Designing an antibody Fv against an actinomycete tautomerase

How can an antibody grip a surface that is mostly loop, where acids and bases mingle with aromatic rings and exposed backbone? Burying polar groups strips away their water, a cost that new interactions must repay. This site on a tautomerase enzyme from Actinomycetes poses that problem. Every structure and binding effect described here is predicted by computation, not measured.

Target sequence: MPLVRIDARSDKSPETLRAISDGVHHALVDAIGIPADDRFQILTTHPAHELVFDEHYLGVERRDVVFVQITLVRGRSDEKRQDLYRRIVRNLEADAGVRPQDVVVTLTENERVDWSVGEGVAQLVP

Starting Fv: VH: QVQLVQSGAEVKKPGASVKVSCKAFGYTFTDHTIHWVRQAPGQGLEWVGWIEPYKGYTNYAQKFQGRVTMTRDTSISTAYMELSRLRSDDTAVYYCARRDKETYALDIWGQGTMVTVSS VL: DIQMTQSPSSVSASVGDRVTIACRASESVNSYLNWYQQRPGKAPQLLIYAANKLHSGVPSRFSGSGSGTDFTLTINSLQPEDFATYYCQQDYSRPLTFGGGTKLEIK

Co-folded model of the target and the binder:
Amino acid sequence: MPLVRIDARSDKSPETLRAISDGVHHALVDAIGIPADDRFQILTTHPAHELVFDEHYLGVERRDVVFVQITLVRGRSDEKRQDLYRRIVRNLEADAGVRPQDVVVTLTENERVDWSVGEGVAQLVP
Amino acid sequence: QVQLVQSGAEVKKPGASVKVSCKAFGYTFTDHTIHWVRQAPGQGLEWVGWIEPYKGYTNYAQKFQGRVTMTRDTSISTAYMELSRLRSDDTAVYYCARRDKETYALDIWGQGTMVTVSS
Amino acid sequence: DIQMTQSPSSVSASVGDRVTIACRASESVNSYLNWYQQRPGKAPQLLIYAANKLHSGVPSRFSGSGSGTDFTLTINSLQPEDFATYYCQQDYSRPLTFGGGTKLEIK
């Protein structure tokens, strides 16, 4: 049950933003194995001055960054998580025209008890 | 005026190293990357790499990885490119160029530095 | 690596002519495509950035068009100072790559 935040420039078209949202979800399905209907996303757009980034950090040249923050329950291997980054980049390039260099991804892993998906209940606790 | 001024021509033997300098004038040196591009005699342009002068991040074309080192000295607004283990096919004019922050293109070029590698 | 192919490799034309130069990318570079002019014995100079945007101080007889894989530089009403070699360059992905150049000779 990943929760995804996507932050992008407001000058992207609605079609491009849908392609970004879909691309991230499909990468989660394919790399992490979540159910296809398990989709929780917050998509927010910003003027340029509200998206601040180092244009050259670690030797990658960035111009127009899409930030992707994913919170998910701990337990996926290093390989699956690295595969997730590659699939996100591939999908966003192919379907939304986003340069690979402009995609920044972070993962935050937590425990089953850290989720309440309604009614104040921790539904993921057995 | 905005300009890049490069060091003078160099003649080197195979196996040696060369270090070319590129001094910036008329703009804030640390705000723009410096790219290095070479041109063998009678040939086209070949990208070597870039340096980001504020923090010193670098990016090199794979062909030059392991033989090129790009550095800078921010106190004198100068970028450097050092190419080691020179061979005859490294003979070229070496240009530094500024990448413009607004256009992302190479908008200001140095005059070029001829590096000749011969026995 | 994205390969950039220019055509023709050279062209002869008269002052006042309209000349077009083609540049093809081996894969889409969207609009991340620049054009440079290099006069004999001189460093390259930026003409066009982002496929179709004229760099400051470049005469309006120069224009660029295209997106994706196919791009064109057009020079209307050719002038004697336009004798030079022209290069396209993609800045979509690393390594940055240049076309092979088109040498324009004025009759």

Numbering is sequential along each chain, not by an antibody scheme. The starting Fv is the current lead until a candidate displaces it.

1. The first candidate is heavy-chain Trp50→Leu + Thr58→Val, in CDR-H2. The starting Fv has no reliable placement on the target, so the old contacts are unknown. Predicted affinity decreases. The version with these aliphatic side chains cannot be placed either, leaving the loss unexplained.

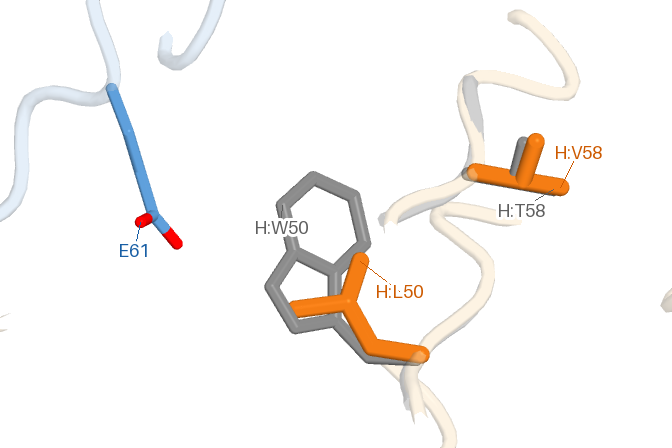
Heavy-chain Trp50→Leu + Thr58→Val are overlaid near target Glu61, with old side chains gray, new ones orange and target residues blue. The close-ups each come from a single predicted structure, whose polar contacts are dashed; only those that persist from model to model count as bonds in the text.

2. Heavy-chain Tyr57→Arg trades a CDR-H2 ring, its partners unknown, for a positive charge. This is expected to reduce affinity. No dependable structure emerges to show why.

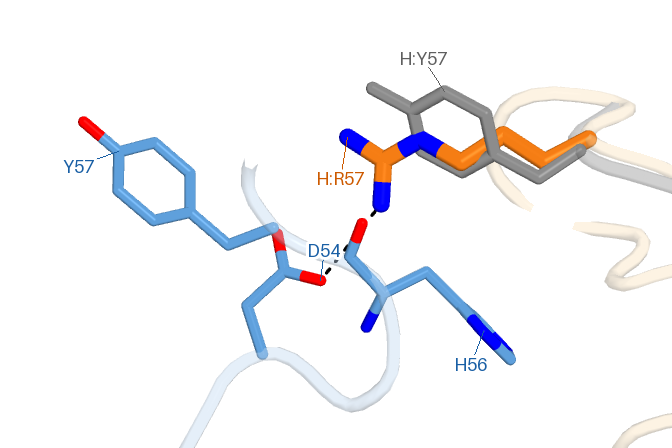
Heavy-chain Tyr57→Arg is overlaid beside target Asp54, His56 and Tyr57.

3. Light-chain Asn30→Tyr replaces a small CDR-L1 amide, also without defined contacts, with a large ring. Predicted affinity falls, and the binding geometry stays uncertain.

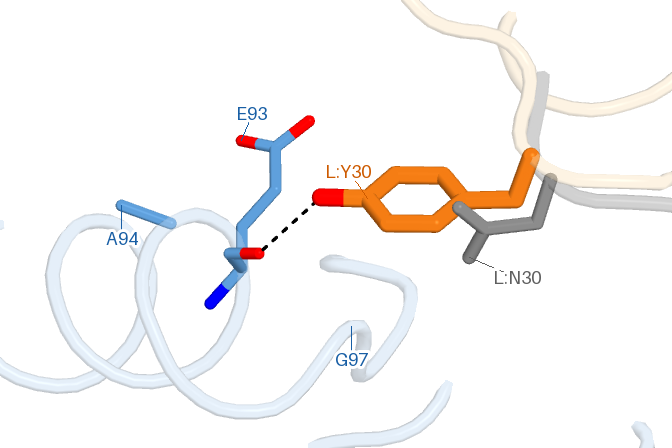
Light-chain Asn30→Tyr appears with target Glu93, Ala94 and Gly97.

4. Heavy-chain Tyr104→Leu removes a ring and hydroxyl of undetermined role from CDR-H3. The change is expected to reduce affinity, though no trustworthy contacts account for it.

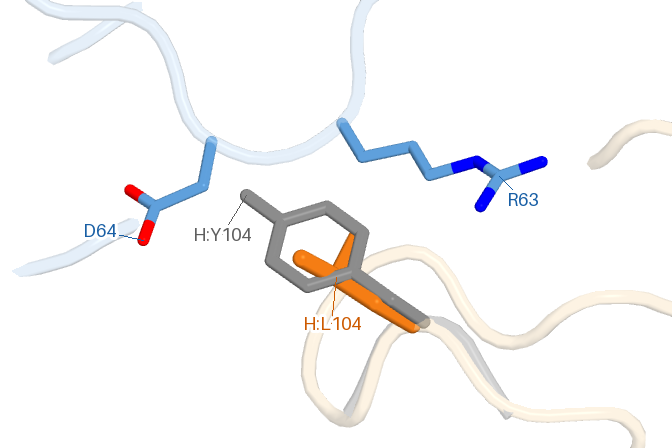
Heavy-chain Tyr104→Leu is overlaid near target Arg63 and Asp64.

5. Heavy-chain Tyr57→Asp + heavy-chain Tyr104→Phe + light-chain Tyr32→Trp alters tyrosines in three loops, none with known partners. Predicted affinity decreases. The complex remains ill defined, and no single change can be blamed.

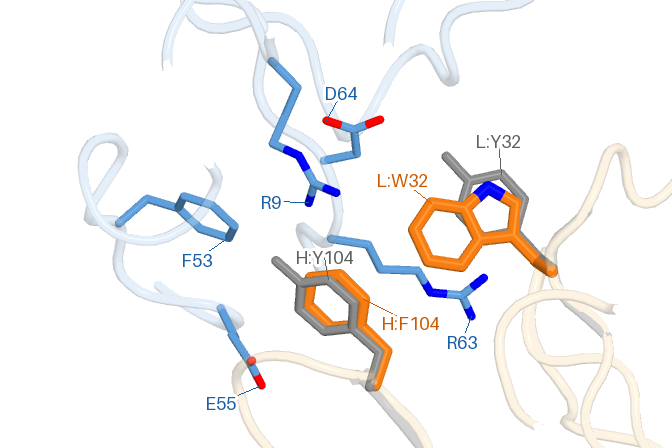
Light-chain Tyr32→Trp + heavy-chain Tyr104→Phe are overlaid among target Arg9, Phe53, Glu55, Arg63 and Asp64.

6. Light-chain Arg94→Ser swaps a long CDR-L3 cation, its contacts unknown, for a small neutral residue. Predicted affinity increases, and this candidate becomes the current lead. The Fv now takes a defined position, with the serine just grazing target Gln101. So faint a contact suggests that the benefit comes from removing bulk or positive charge.

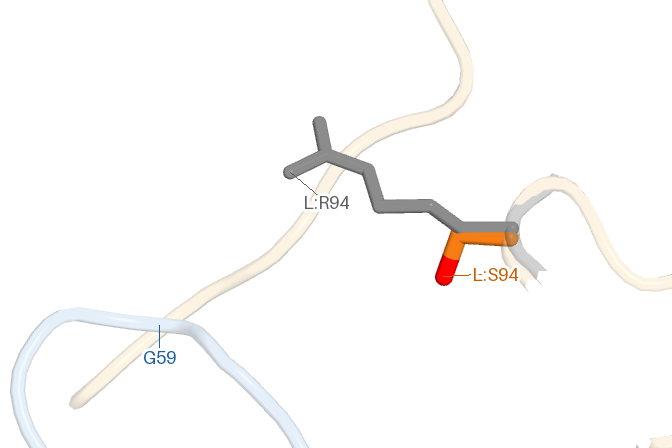
Light-chain Arg94→Ser is shown with target Gly59.

7. Next comes heavy-chain Trp50→Leu + Tyr104→Glu. In the current lead, the tryptophan lies against target His56, Gly59 and Glu61, and the tyrosine against target Arg63. Predicted affinity drops sharply, and the Fv loses its reliable placement. Glutamate could in principle pair with arginine, but the broad surface of one or both rings probably matters more.

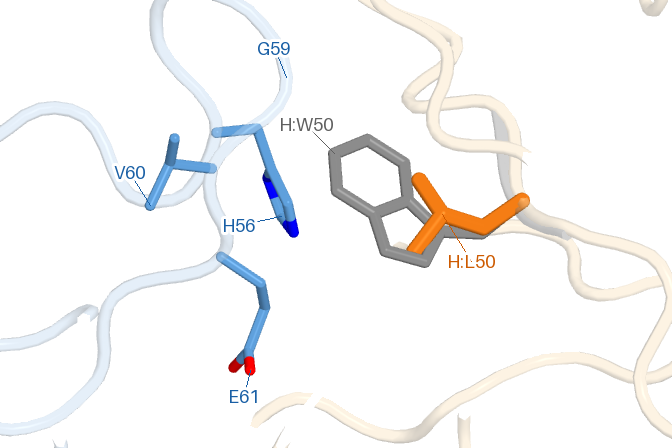
Heavy-chain Trp50→Leu is overlaid beside target His56, Gly59, Val60 and Glu61.

8. Heavy-chain Trp50→Tyr + Lys55→Arg + Tyr104→Asp changes the same two rings and a CDR-H2 lysine that brushes target Asp54. The combination is expected to reduce affinity greatly. New contacts cannot be assigned, but lost aromatic packing is again a plausible cause.

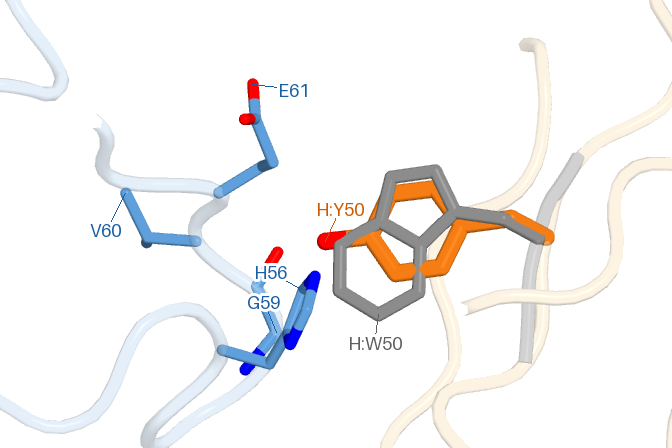
Heavy-chain Trp50→Tyr is overlaid near target His56, Gly59, Val60 and Glu61.

9. This candidate carries heavy-chain Trp50→Tyr + light-chain Tyr32→Phe + light-chain Asp91→Tyr. While the tryptophan covers the target's His56 loop, light-chain Tyr32 rests on target Arg63 and Arg99. Light-chain Asp91, in CDR-L3, holds target Arg63 through a salt bridge and a backbone hydrogen bond. Predicted affinity decreases steeply, and no clear binding mode remains. Losing the arginine's countercharge may be costly, though the effects cannot be separated.

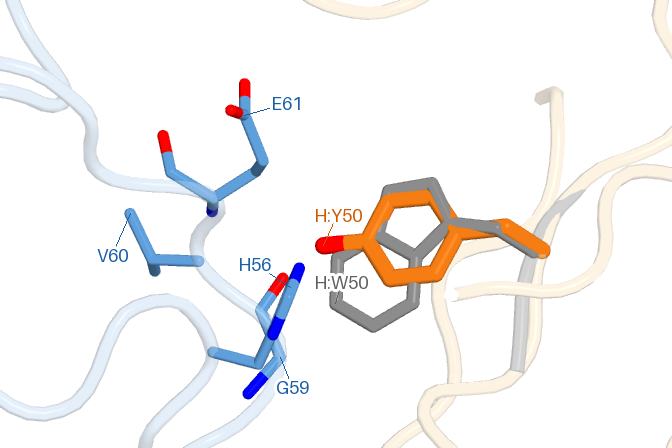
Target His56, Gly59, Val60 and Glu61 accompany an overlay of heavy-chain Trp50→Tyr.

10. In heavy-chain Thr58→Tyr + light-chain Glu27→Lys, the old threonine skims target Gly59, and the CDR-L1 glutamate sits close to another acid, target Glu93. The pair is expected to enhance affinity greatly and is carried forward in the current lead. The lysine forms a salt bridge with target Glu93, while the tyrosine still only skims the glycine. Turning repulsion into attraction is a likely explanation, but neither change is tested alone.

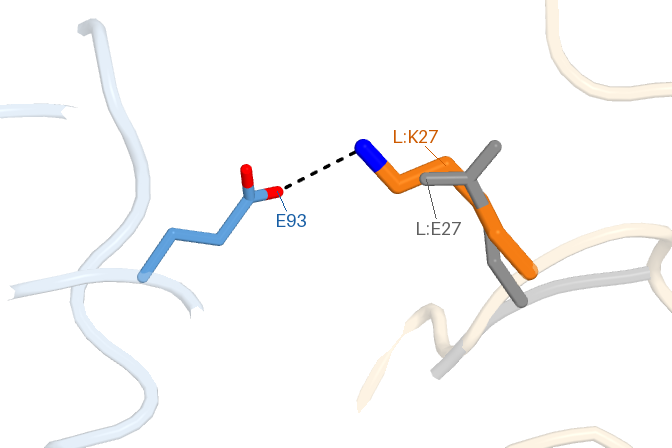
Light-chain Glu27→Lys appears beside target Glu93.

11. Heavy-chain Glu52→Ser + heavy-chain Tyr104→Phe + light-chain Asp91→Glu alters a CDR-H2 glutamate lying against target His56 and two partners of target Arg63. A large decrease in predicted affinity follows. Yet the serine adds a hydrogen bond to the histidine, both partners keep their arginine contacts, and heavy-chain Trp50 gains contact with target Val60. These contacts do not explain the loss; the missing hydroxyl or longer acid may subtly worsen the fit.

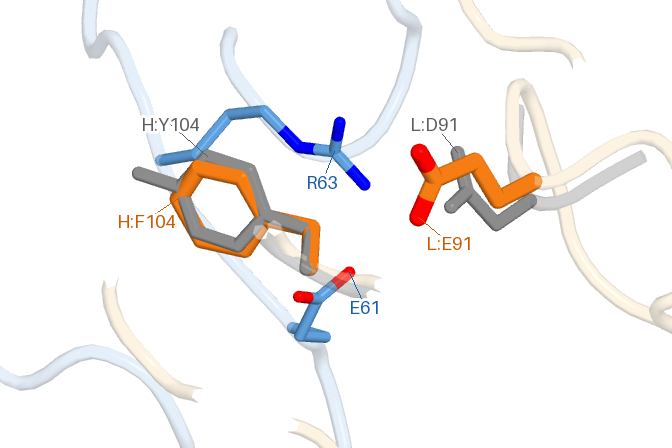
Light-chain Asp91→Glu + heavy-chain Tyr104→Phe are shown with target Glu61 and Arg63.

12. The changes here are heavy-chain Glu52→Ser + light-chain Ser93→Val + light-chain Leu96→Tyr. The glutamate meets target His56; in CDR-L3, the old serine hardly reaches target Gln101 and the leucine has no consistent partner. Predicted affinity rises, making this the current lead. Heavy-chain Ser52 nestles against target His56 and hydrogen-bonds to it, the valine rests on target Pro100, and the tyrosine hydrogen-bonds to target Glu61 and Gln101. A backbone hydrogen bond to that glutamine shifts from light-chain Tyr92 to light-chain Ser94. Added packing and better-satisfied polar groups may both contribute.

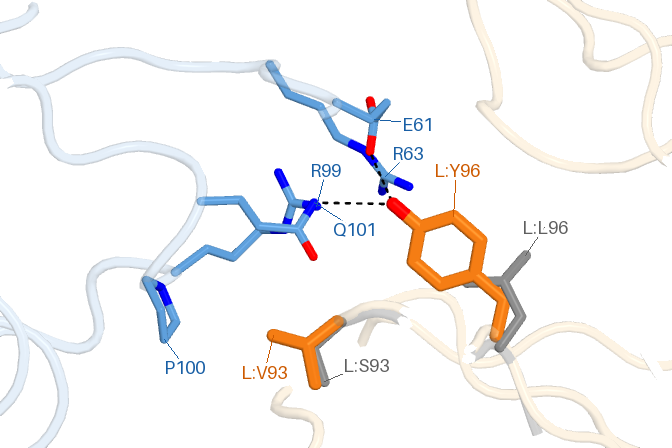
Light-chain Leu96→Tyr + Ser93→Val appear among target Glu61, Arg63, Arg99, Pro100 and Gln101.

13. Heavy-chain Tyr57→Asp + heavy-chain Tyr104→Phe + light-chain Asp91→Glu revisits those two partners of target Arg63 and removes a ring spanning target His56, Tyr57 and Leu58. This is expected to reduce affinity severely. The new aspartate keeps some packing and hydrogen-bonds to the backbone of target Leu58, but approaches the like-charged target Asp54. Heavy-chain Ser52 loses its hydrogen bond, and light-chain Tyr96 replaces heavy-chain Arg99 in packing against target Glu61. Repulsion may contribute, as may the other two changes, which keep their contacts but also feature in candidate 11.

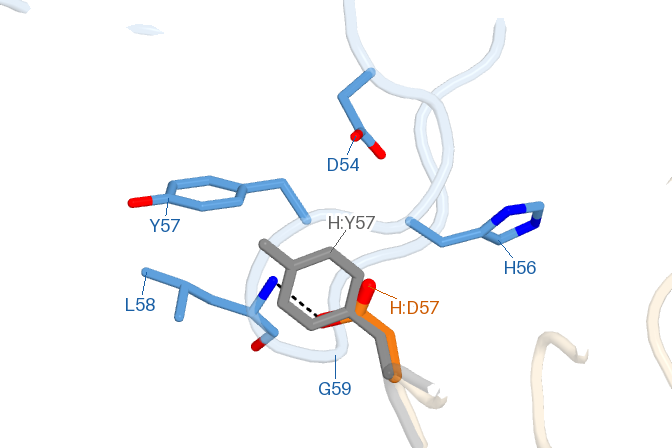
Heavy-chain Tyr57→Asp is shown with target Asp54, His56, Tyr57, Leu58 and Gly59.

14. Heavy-chain Tyr57→Thr + heavy-chain Asn59→Ser + light-chain Asp91→Glu changes the same CDR-H2 ring and CDR-L3 acid, plus an asparagine hydrogen-bonded to the backbone of target Gly59. Predicted affinity falls far below that of the current lead. The Fv cannot be reliably positioned, perhaps because the shorter side chains miss the loop or the longer acid fits poorly.

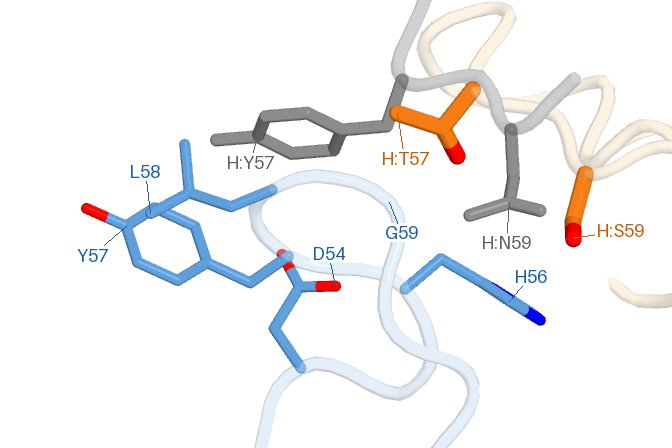
Heavy-chain Tyr57→Thr + Asn59→Ser appear with target Asp54, His56, Tyr57, Leu58 and Gly59.

Candidate 12 is the best overall, with far higher predicted affinity than the start and an interface modelled with moderate confidence. It carries heavy-chain Glu52→Ser + Thr58→Tyr and light-chain Glu27→Lys + Ser93→Val + Arg94→Ser + Leu96→Tyr.

Final Fv: VH: QVQLVQSGAEVKKPGASVKVSCKAFGYTFTDHTIHWVRQAPGQGLEWVGWISPYKGYYNYAQKFQGRVTMTRDTSISTAYMELSRLRSDDTAVYYCARRDKETYALDIWGQGTMVTVSS VL: DIQMTQSPSSVSASVGDRVTIACRASKSVNSYLNWYQQRPGKAPQLLIYAANKLHSGVPSRFSGSGSGTDFTLTINSLQPEDFATYYCQQDYVSPYTFGGGTKLEIK

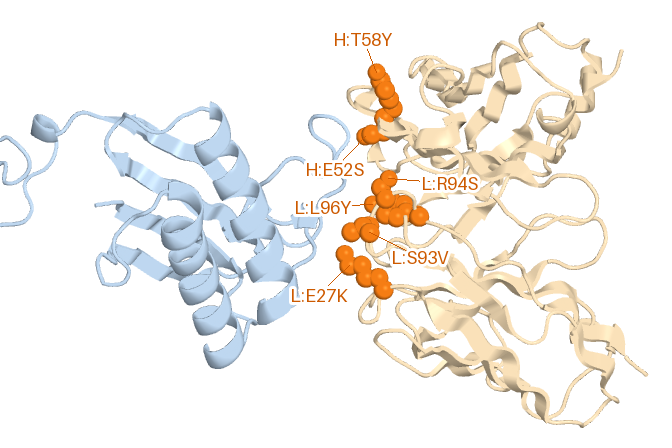
The whole final complex shows the target in pale blue, the Fv in pale orange and the changed side chains as orange spheres.

The predictions favor aromatic cover over the target's His56 loop from heavy-chain Trp50 and Tyr57, with hydrogen bonds from the small polar heavy-chain Ser52 and Asn59. Heavy-chain Tyr104 lies against target Arg63, and light-chain Tyr32 and Tyr92 against target Arg99. They also favor matched charges: light-chain Lys27 with target Glu93, light-chain Asp91 with target Arg63, heavy-chain Lys55 with target Asp54, and heavy-chain Arg99 with target Glu55 and Glu61. Near target Pro100 and Gln101, the preferred light-chain combination is a compact hydrophobe at 93, a small residue at 94 and a hydrogen-bonding ring at 96.

The predictions disfavor arginine at light-chain 94 and, less certainly because most changes come in groups, acids facing target Asp54 or Glu93 and smaller replacements for the contact rings. Even the conservative heavy-chain Tyr104→Phe and light-chain Asp91→Glu warrant caution, since every candidate carrying either loses predicted affinity.